# Tuning a nanobody against a TfoX domain protein

The target is a TfoX N-terminal domain-containing protein from Hyphomicrobiales: MDAEAIRDVFQAFGSVGIRRMFGGQGIYRDGVMFALESDGALYLKADDETVDRFRDRGSQPFSYRTKDGRTTIMSYWLIPESALDDPEDAADLACAALGAALRSKASGMKKAKKPLSTRRPRKSVSEPAL

The starting binder is a 119-residue nanobody: EVQLVESGGGLVKPGGSLRLSCAASGFSVSIARLAWFRQAPGKEREFVSKIGFSGSTTYADSVKGRFTISRDNAKNSLYLQMNSLRAEDTAVYYCARLRRRRGTEYTIWGQGTLVTVSS

Predicted structure:
């Protein structure tokens, strides 16, 4: 999915940043990732406060199968297809996704826990190309 | 601003072919629901063909097998290839974008291009 198409979906939400990442694209508002694109599909960040909106519309979480046959599920949910051509619906979902992303970031900031060591930088895997 | 501009209409003999183009601006055609409609003089505007998000296509029975809808993402354009044209295909042809607002469907229309099929 090209960047122009992603911006069209979110036109009523407003300006978004788009960065390539492993396996797809990350979609940002003010430096906060609220969505991802993979294989032409859009997935929105969700949490316990927002996930029922996606389930109630027949959505499913982004998942992939590991080499050992296990399924890994992420906290990003497929945008309902009806929102792809409904800019105000897409904006409502994007607002909920940004809220979920901000809550996740705020929760991580309260932890005083460091990685095992600060001797290695955090792997740049969170942002595939800067 | 969203705009759709049709071109490629003209006079063609029965059995001939014509390709209509629709240049889109203000949005990407790559994931849009797009359609062709036509309106003959004194008649209601009627559905011809549509192409969906995934590239799936639907045709009116009267044009199946003769008309082909397609899009070109690089040119941001929609096309209608019309083969085996008949006098009954004479109409103004409209490019359209099919949209929703809070679940309610609405349509964004182009200005139209005239196709005349006559000997």
């Amino acid at each position: 999915m090209d960047a122009e198409a992603i911006r069209d979906v979110f036109q009523a939400f407003g300006s978004v940043g788009i960065r390539r990442m492993f396996g797809g694209q990350g979609i940002y508002r003010d430096g906060v990732m609220f969505a991802l694109e993979s294989d032409g599909a859009l997935y929105l960040k969700a949490d316990d406060e927002t996930v029922d909106r996606f389930r109630d519309r027949g959505s499913q979480p982004f998942s992939y199968r590991t080499k050992d046959g296990r399924t890994t599920i992420m906290s990003y949910w497929l945008i309902p297809e009806s929102a792809l051509d409904d800019p105000e619906d897409a904006a409502d979902l994007a607002c909920a996704a940004l809220g979920a992303a901000l809550r996740s970031k705020a929760s991580g900031m309260k932890k005083a826990k460091k990685p095992l060591s600060t001797r290695r930088p955090r792997k740049s895997v969170s942002e595939p190309a800067l | 601003e969203v705009q759709l501009v049709e071109s490629g209409g003209g006079l063609v003999k029965p059995g001939g072919s014509l390709r209509l183009s629709c240049a889109a601006s203000g949005f990407s055609v790559s994931i849009a629901r797009l359609a062709w409609f036509r309106q003959a003089p004194g008649k209601e505007r009627e559905f011809v063909s549509k192409i969906g998000f995934s590239g799936s296509t639907t045709y009116a029975d009267s044009v199946k097998g003769r008309f082909t809808i397609s899009r070109d993402n690089a040119k941001n354009s929609l096309y209608l290839q019309m083969n085996s044209l008949r006098a009954e295909d004479t109409a103004v042809y409209y490019c359209a974008r099919l949209r929703r607002r809070r679940g309610t469907e609405y349509t964004i229309w182009g200005q139209g291009t005239l196709v005349t099929v006559s000997s």

The site spans two acidic, largely helical stretches of the target, M1 to Q11 and E81 to D92. The nanobody meets them with its three binding loops, CDR1, CDR2 and CDR3. Numbering is sequential along each chain, with no antibody scheme applied.

All structures and binding outcomes here are computed predictions, not lab measurements. Each round changes the running best binder, and only improvements carry forward.

## Round 1: S28T and R99G

In CDR1, S28 rests against target E4 and A5. In CDR3, R99 touches target P87 and hydrogen-bonds to the D85 backbone. Does the variant retain, exceed or fall short of the starting design's binding?

Result: It is predicted to fall short.

T28 trades E4 for hydrogen bonding with target D8, while G99 only grazes D85. Binder R97 and R102 lose their salt bridges to D8 and E88. Glycine may loosen CDR3, though either change could be responsible.

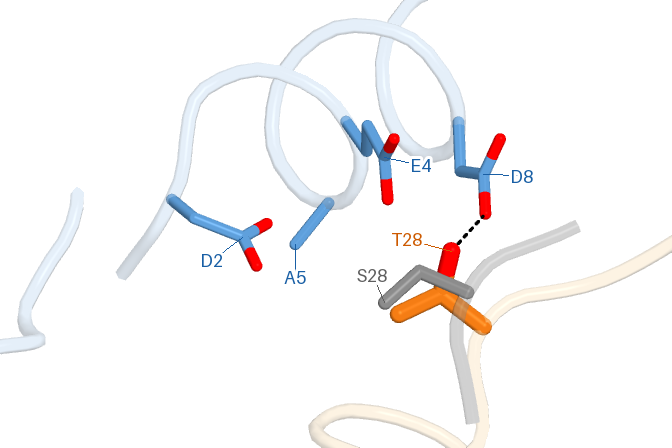
S28T beside target D2, E4, A5 and D8, with the old side chain gray, the new one orange and target residues blue. Dashes in these pictures mark polar contacts in a single prediction; the discussion ignores those that don't recur across predictions.

## Round 2: R101K

R101 in CDR3 only brushes target D86 and E88. Is lysine better, worse or a tie?

Result: Better in the prediction, so R101K carries forward.

K101 settles against E88, and binder S28 gains a hydrogen bond to target D2. Lysine keeps the positive charge, and its slimmer tip may fit more easily.

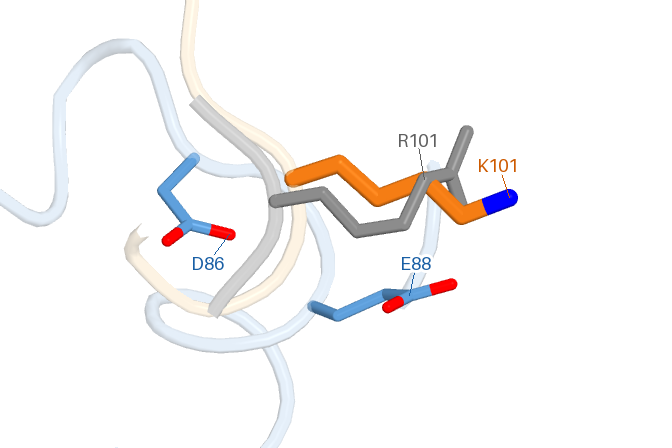
R101K beside target D86 and E88.

## Round 3: S30D and R33K

In CDR1, S30 skims target D2 and A5, while R33 forms a salt bridge with D85. Does this pair improve or worsen binding?

Result: It worsens predicted binding.

K33 keeps the bridge, but binder R100 loses its own to D85. D30 hydrogen-bonds to the D2 backbone, bringing negative charges together. Repulsion is a plausible cost, though its effect is not isolated.

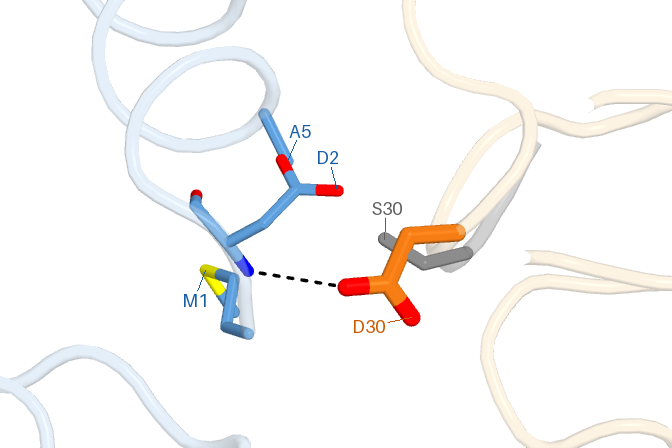
S30D beside target M1, D2 and A5.

## Round 4: S28L

Binder S28 hydrogen-bonds to target D2 and lies against E4 and A5. Does leucine strengthen binding?

Result: No, predicted binding gets far weaker.

The variant cannot be placed reliably on the target. Leucine lacks the hydroxyl and may be too bulky here.

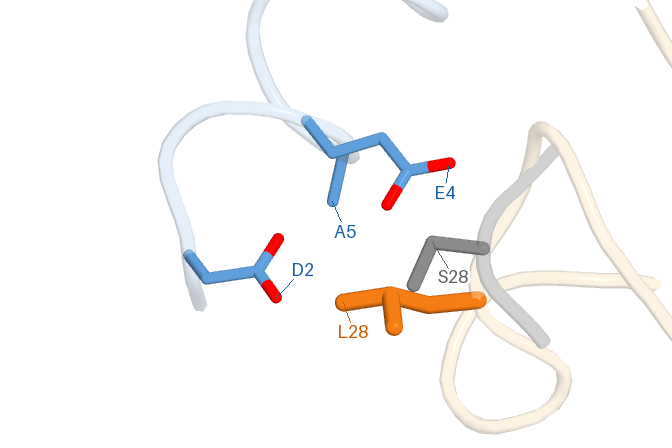
S28L beside target D2, E4 and A5.

## Round 5: S30W and R100H

Binder S30 has little contact with target D2 and A5. R100, in CDR3, lies along D85 and D86, holding D85 by a salt bridge and a backbone hydrogen bond. Does the variant match, exceed or fall short of the running best?

Result: It falls far short in the prediction.

No dependable pose emerges. Added bulk at 30 or lost charge at 100 could contribute.

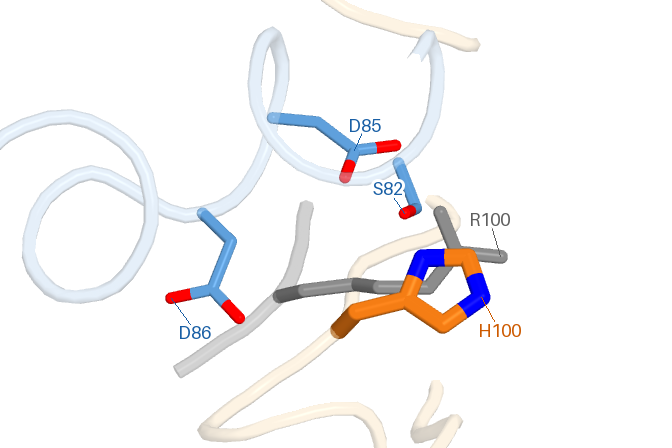
R100H beside target S82, D85 and D86.

## Round 6: S28G

Binder S28 still contacts target D2, E4 and A5. Is glycine better, worse or a tie?

Result: Worse, as modelled.

G28 loses the D2 hydrogen bond and hardly reaches E4. Together with the leucine result, this suggests a spot suited to a small polar side chain.

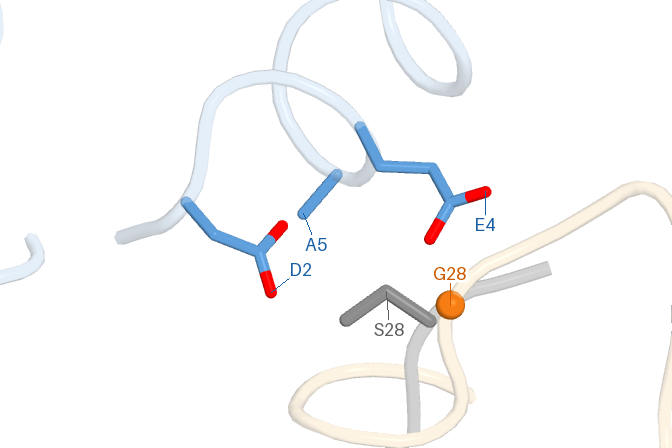
S28G beside target D2, E4 and A5.

## Round 7: L98P

L98 in CDR3 makes only glancing contact with target D85. Does proline improve or worsen binding?

Result: It greatly worsens predicted binding.

The binder's placement becomes uncertain. Proline restricts the backbone, and losing leucine may also remove support for the loop.

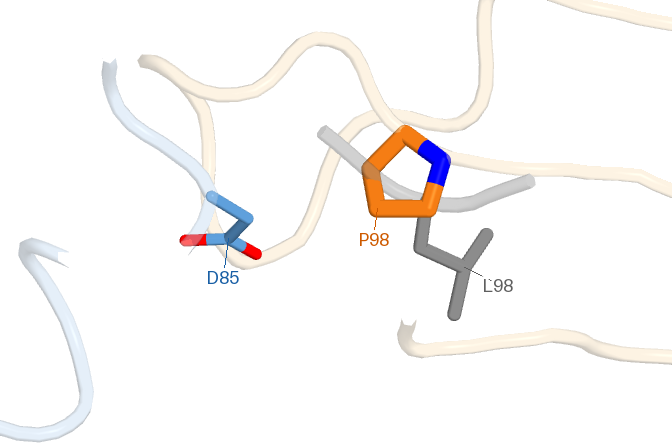
L98P laid onto the earlier design's pose, beside target D85.

## Round 8: G26N and R102D

G26 in CDR1 grazes target E4. R102 in CDR3 forms a salt bridge with E88 and a backbone hydrogen bond to D86. Do these changes strengthen binding?

Result: No, computed binding is far weaker.

There is no trustworthy pose to inspect. Aspartate would probably be repelled by this acidic stretch, but G26N may also hurt.

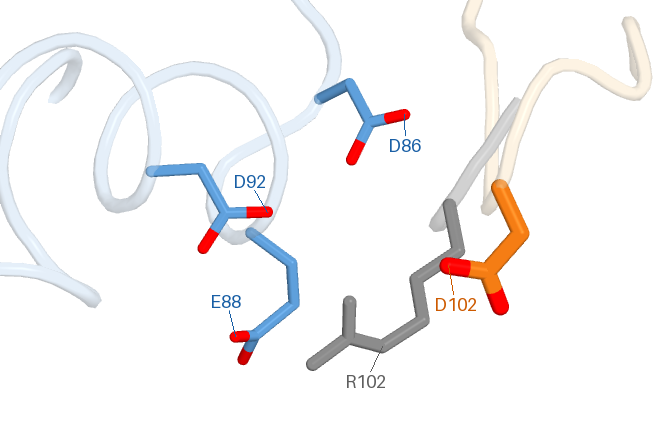
R102D beside target D86, E88 and D92.

## Round 9: F53R

F53 in CDR2 sits against target E81, L84 and D85. Does arginine retain, exceed or fall short of the running best's binding?

Result: It is predicted to exceed it, and F53R stays.

R53 still touches E81 and L84 and adds a salt bridge to E81. Close contact with D85 shifts from binder R100 to R33. Arginine likely suits this mixed surface, offering a hydrocarbon stem to the leucine and a charged tip to the acids.

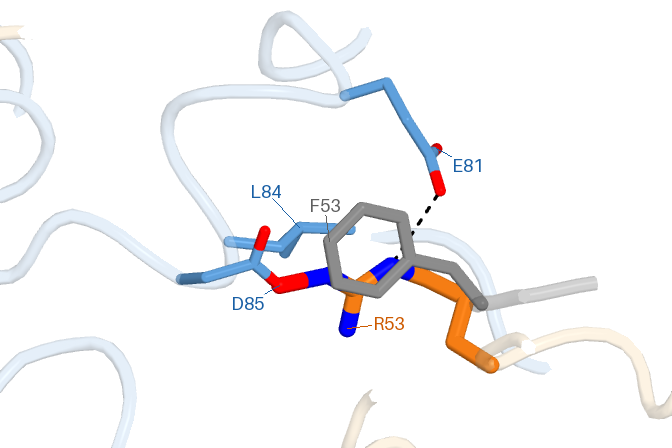
F53R beside target E81, L84 and D85.

## Round 10: I31V

I31 in CDR1 nestles against target M1 and A5. Is valine better, worse or a tie?

Result: Far worse in the prediction.

V31 keeps A5 but loses M1, and binder S28 and S30 lose their hydrogen bonds to target D2. Reaching M1 may help hold CDR1 in place.

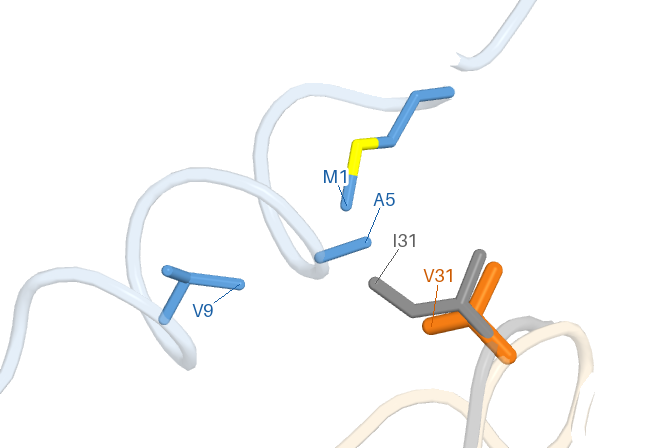
I31V beside target M1, A5 and V9.

## Round 11: L98N

Binder L98 scarcely meets target D85. Does asparagine improve or worsen binding?

Result: It sharply worsens modelled binding.

As with proline, no reliable complex emerges. Target contacts do not explain this; the hydrophobic leucine may support the shape of CDR3.

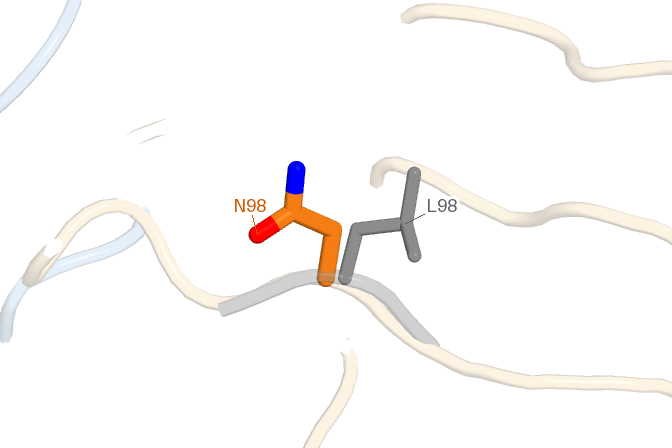
L98N laid onto the earlier design's pose, with no target residue close enough to draw.

## Round 12: S30K and R53Y

Binder S30 hydrogen-bonds to target D2, while R53 touches L84 and pairs with E81. Do these changes strengthen binding?

Result: No, binding is expected to be far weaker.

The pose is unresolved. Tyrosine cannot make the E81 salt bridge, and lysine may crowd position 30, but their effects cannot be separated.

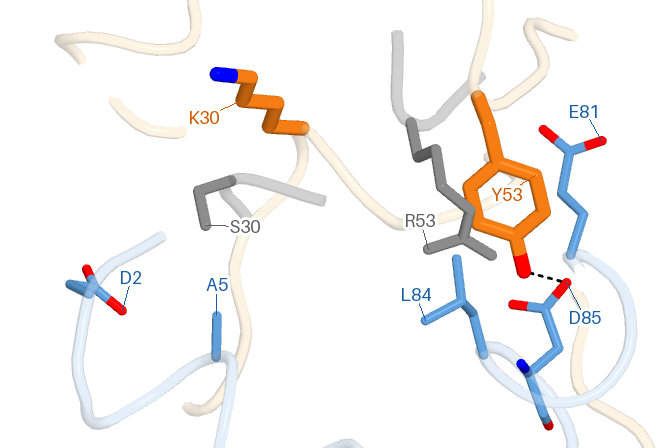
R53Y and S30K with target D2, A5, E81, L84 and D85.

## Round 13: I31F and R102H

Binder I31 touches target M1 and A5, and R102 now forms salt bridges with E88 and D92. Does the variant match, exceed or fall short of the running best?

Result: Its computed binding falls short.

F31 adds contact with target L84, and binder R100 regains close contact with D85. H102 keeps the backbone bond to D86 and hydrogen-bonds to E88, but the bridges vanish. Losing them may outweigh the gains, or phenylalanine may fit awkwardly.

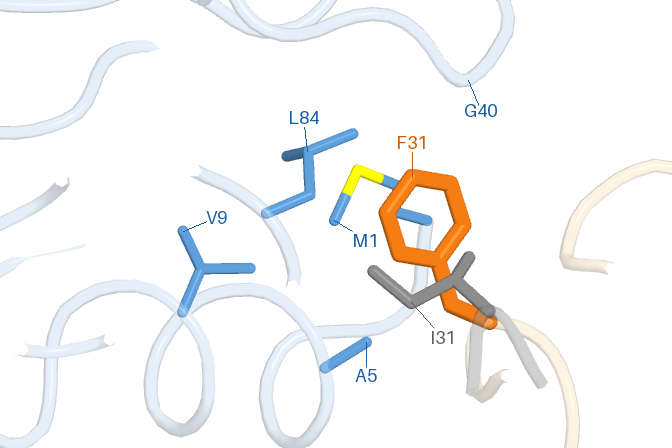
I31F beside target M1, A5, V9, G40 and L84.

## Round 14: F27R and R102Y

F27 in CDR1 lightly brushes target E4 and D8, while binder R102 pairs with E88 and D92. Is the variant better, worse or a tie?

Result: Better, as predicted, and both changes are kept.

R27 reaches target Q11. Y102 keeps the backbone bond to D86, lies across E88, D89 and D92, and hydrogen-bonds to D92. Binder S28 and S30 lose their bonds to D2, and S28 leaves A5. Tyrosine's broad contact may compensate for the lost charge, though neither change earns sole credit.

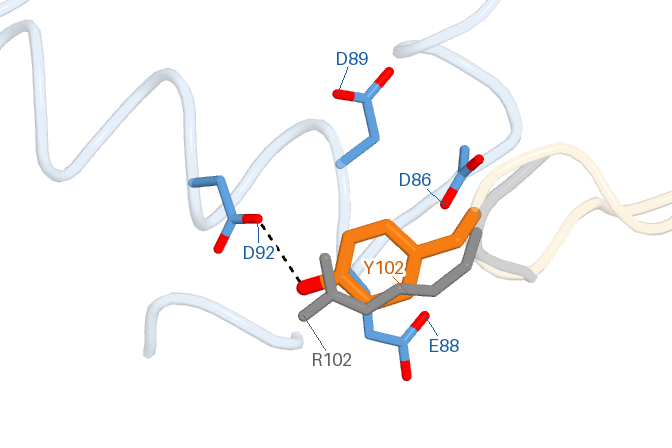
R102Y beside target D86, E88, D89 and D92.

## Round 15: R27T and S28V

Binder R27 rests on target Q11, and S28 on E4. Does this pair improve or worsen binding?

Result: It worsens predicted binding.

V28 touches E4, A5 and D8, with a backbone hydrogen bond to D8, which binder I31 also reaches. T27 loses Q11 and only skims D8. The added contacts may not repay the loss of arginine's reach and charge.

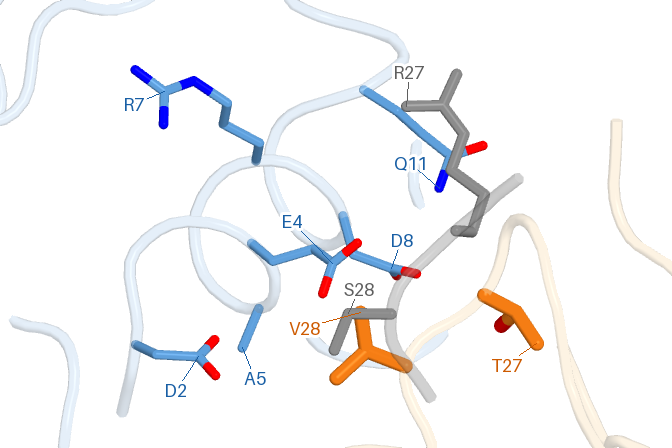
S28V and R27T with target D2, E4, A5, R7, D8 and Q11.

## Round 16: I31M and R100L

Binder I31 contacts target M1 and A5. Binder R100 touches D86 and holds D85 through a salt bridge and a backbone hydrogen bond. Do these changes strengthen binding?

Result: Yes, predicted binding strengthens, and both carry forward.

M31 keeps M1 but releases A5. L100 preserves the backbone bond and fits against S82, D85 and D86. The salt bridge appears dispensable here, although either change could drive the gain.

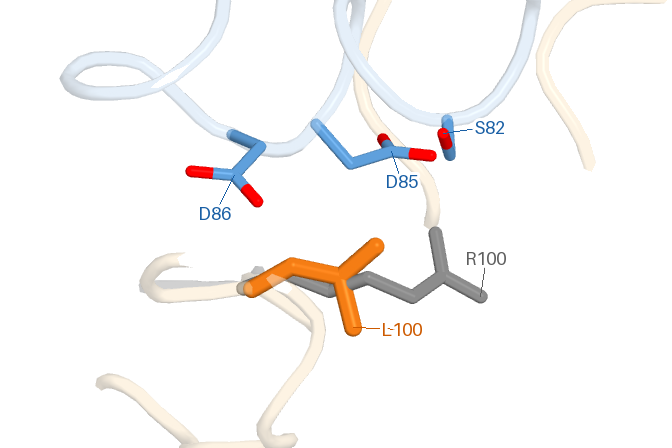
R100L beside target S82, D85 and D86.

## Round 17: R27Q

Binder R27 now lies against target D8 and Q11. Does glutamine retain, exceed or fall short of the running best's binding?

Result: It is predicted to fall far short.

Q27 loses Q11 and just grazes D8, although binder R99 gains a salt bridge to D8. As with threonine, a shorter, neutral side chain seems a poor substitute.

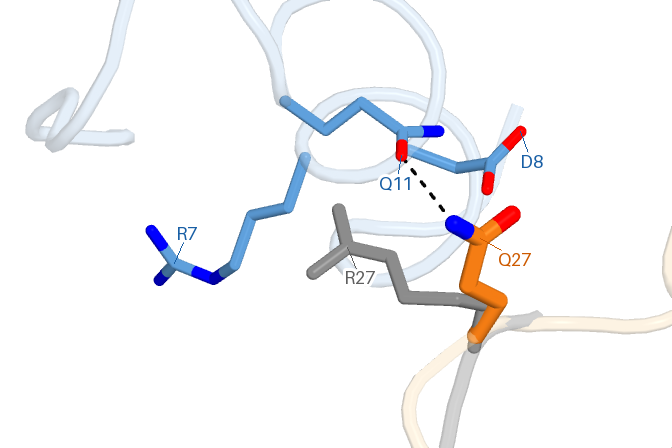
R27Q beside target R7, D8 and Q11.

## The final design

The overall best comes from round 16 and carries F27R, I31M, F53R, R100L, R101K and R102Y. Its interface is confidently modelled, and its predicted binding is far better than the starting design's.

Its sequence is: EVQLVESGGGLVKPGGSLRLSCAASGRSVSMARLAWFRQAPGKEREFVSKIGRSGSTTYADSVKGRFTISRDNAKNSLYLQMNSLRAEDTAVYYCARLRLKYGTEYTIWGQGTLVTVSS

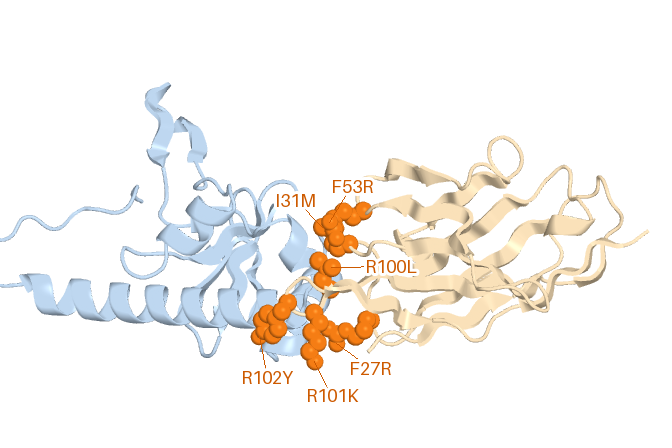
The final complex, with the target pale blue, the binder pale orange and side chains that differ from the start as orange spheres.

## What this target wants

The predictions favor well-placed positive charge on the binder: R27 against target D8 and Q11, R97 paired with D8, R33 with D85, R53 with E81 and D85, and K101 beside E88.

They also favor close fit. Binder position 31 suits a hydrophobic side chain long enough to reach target M1. Leucine at 100 and tyrosine at 102, each introduced alongside another change, cover the stretch from S82 to D92, while the backbones of binder residues 100, 102 and 103 hydrogen-bond to target D85 or D86.

Finally, the predictions favor keeping the small serine at 28 and the leucine at 98, despite that leucine's minimal target contact. They argue against shortening 27 or 31 and, less certainly because the changes come in pairs, against glycine at 99, bulk at 30, and acidic side chains at 30 or 102.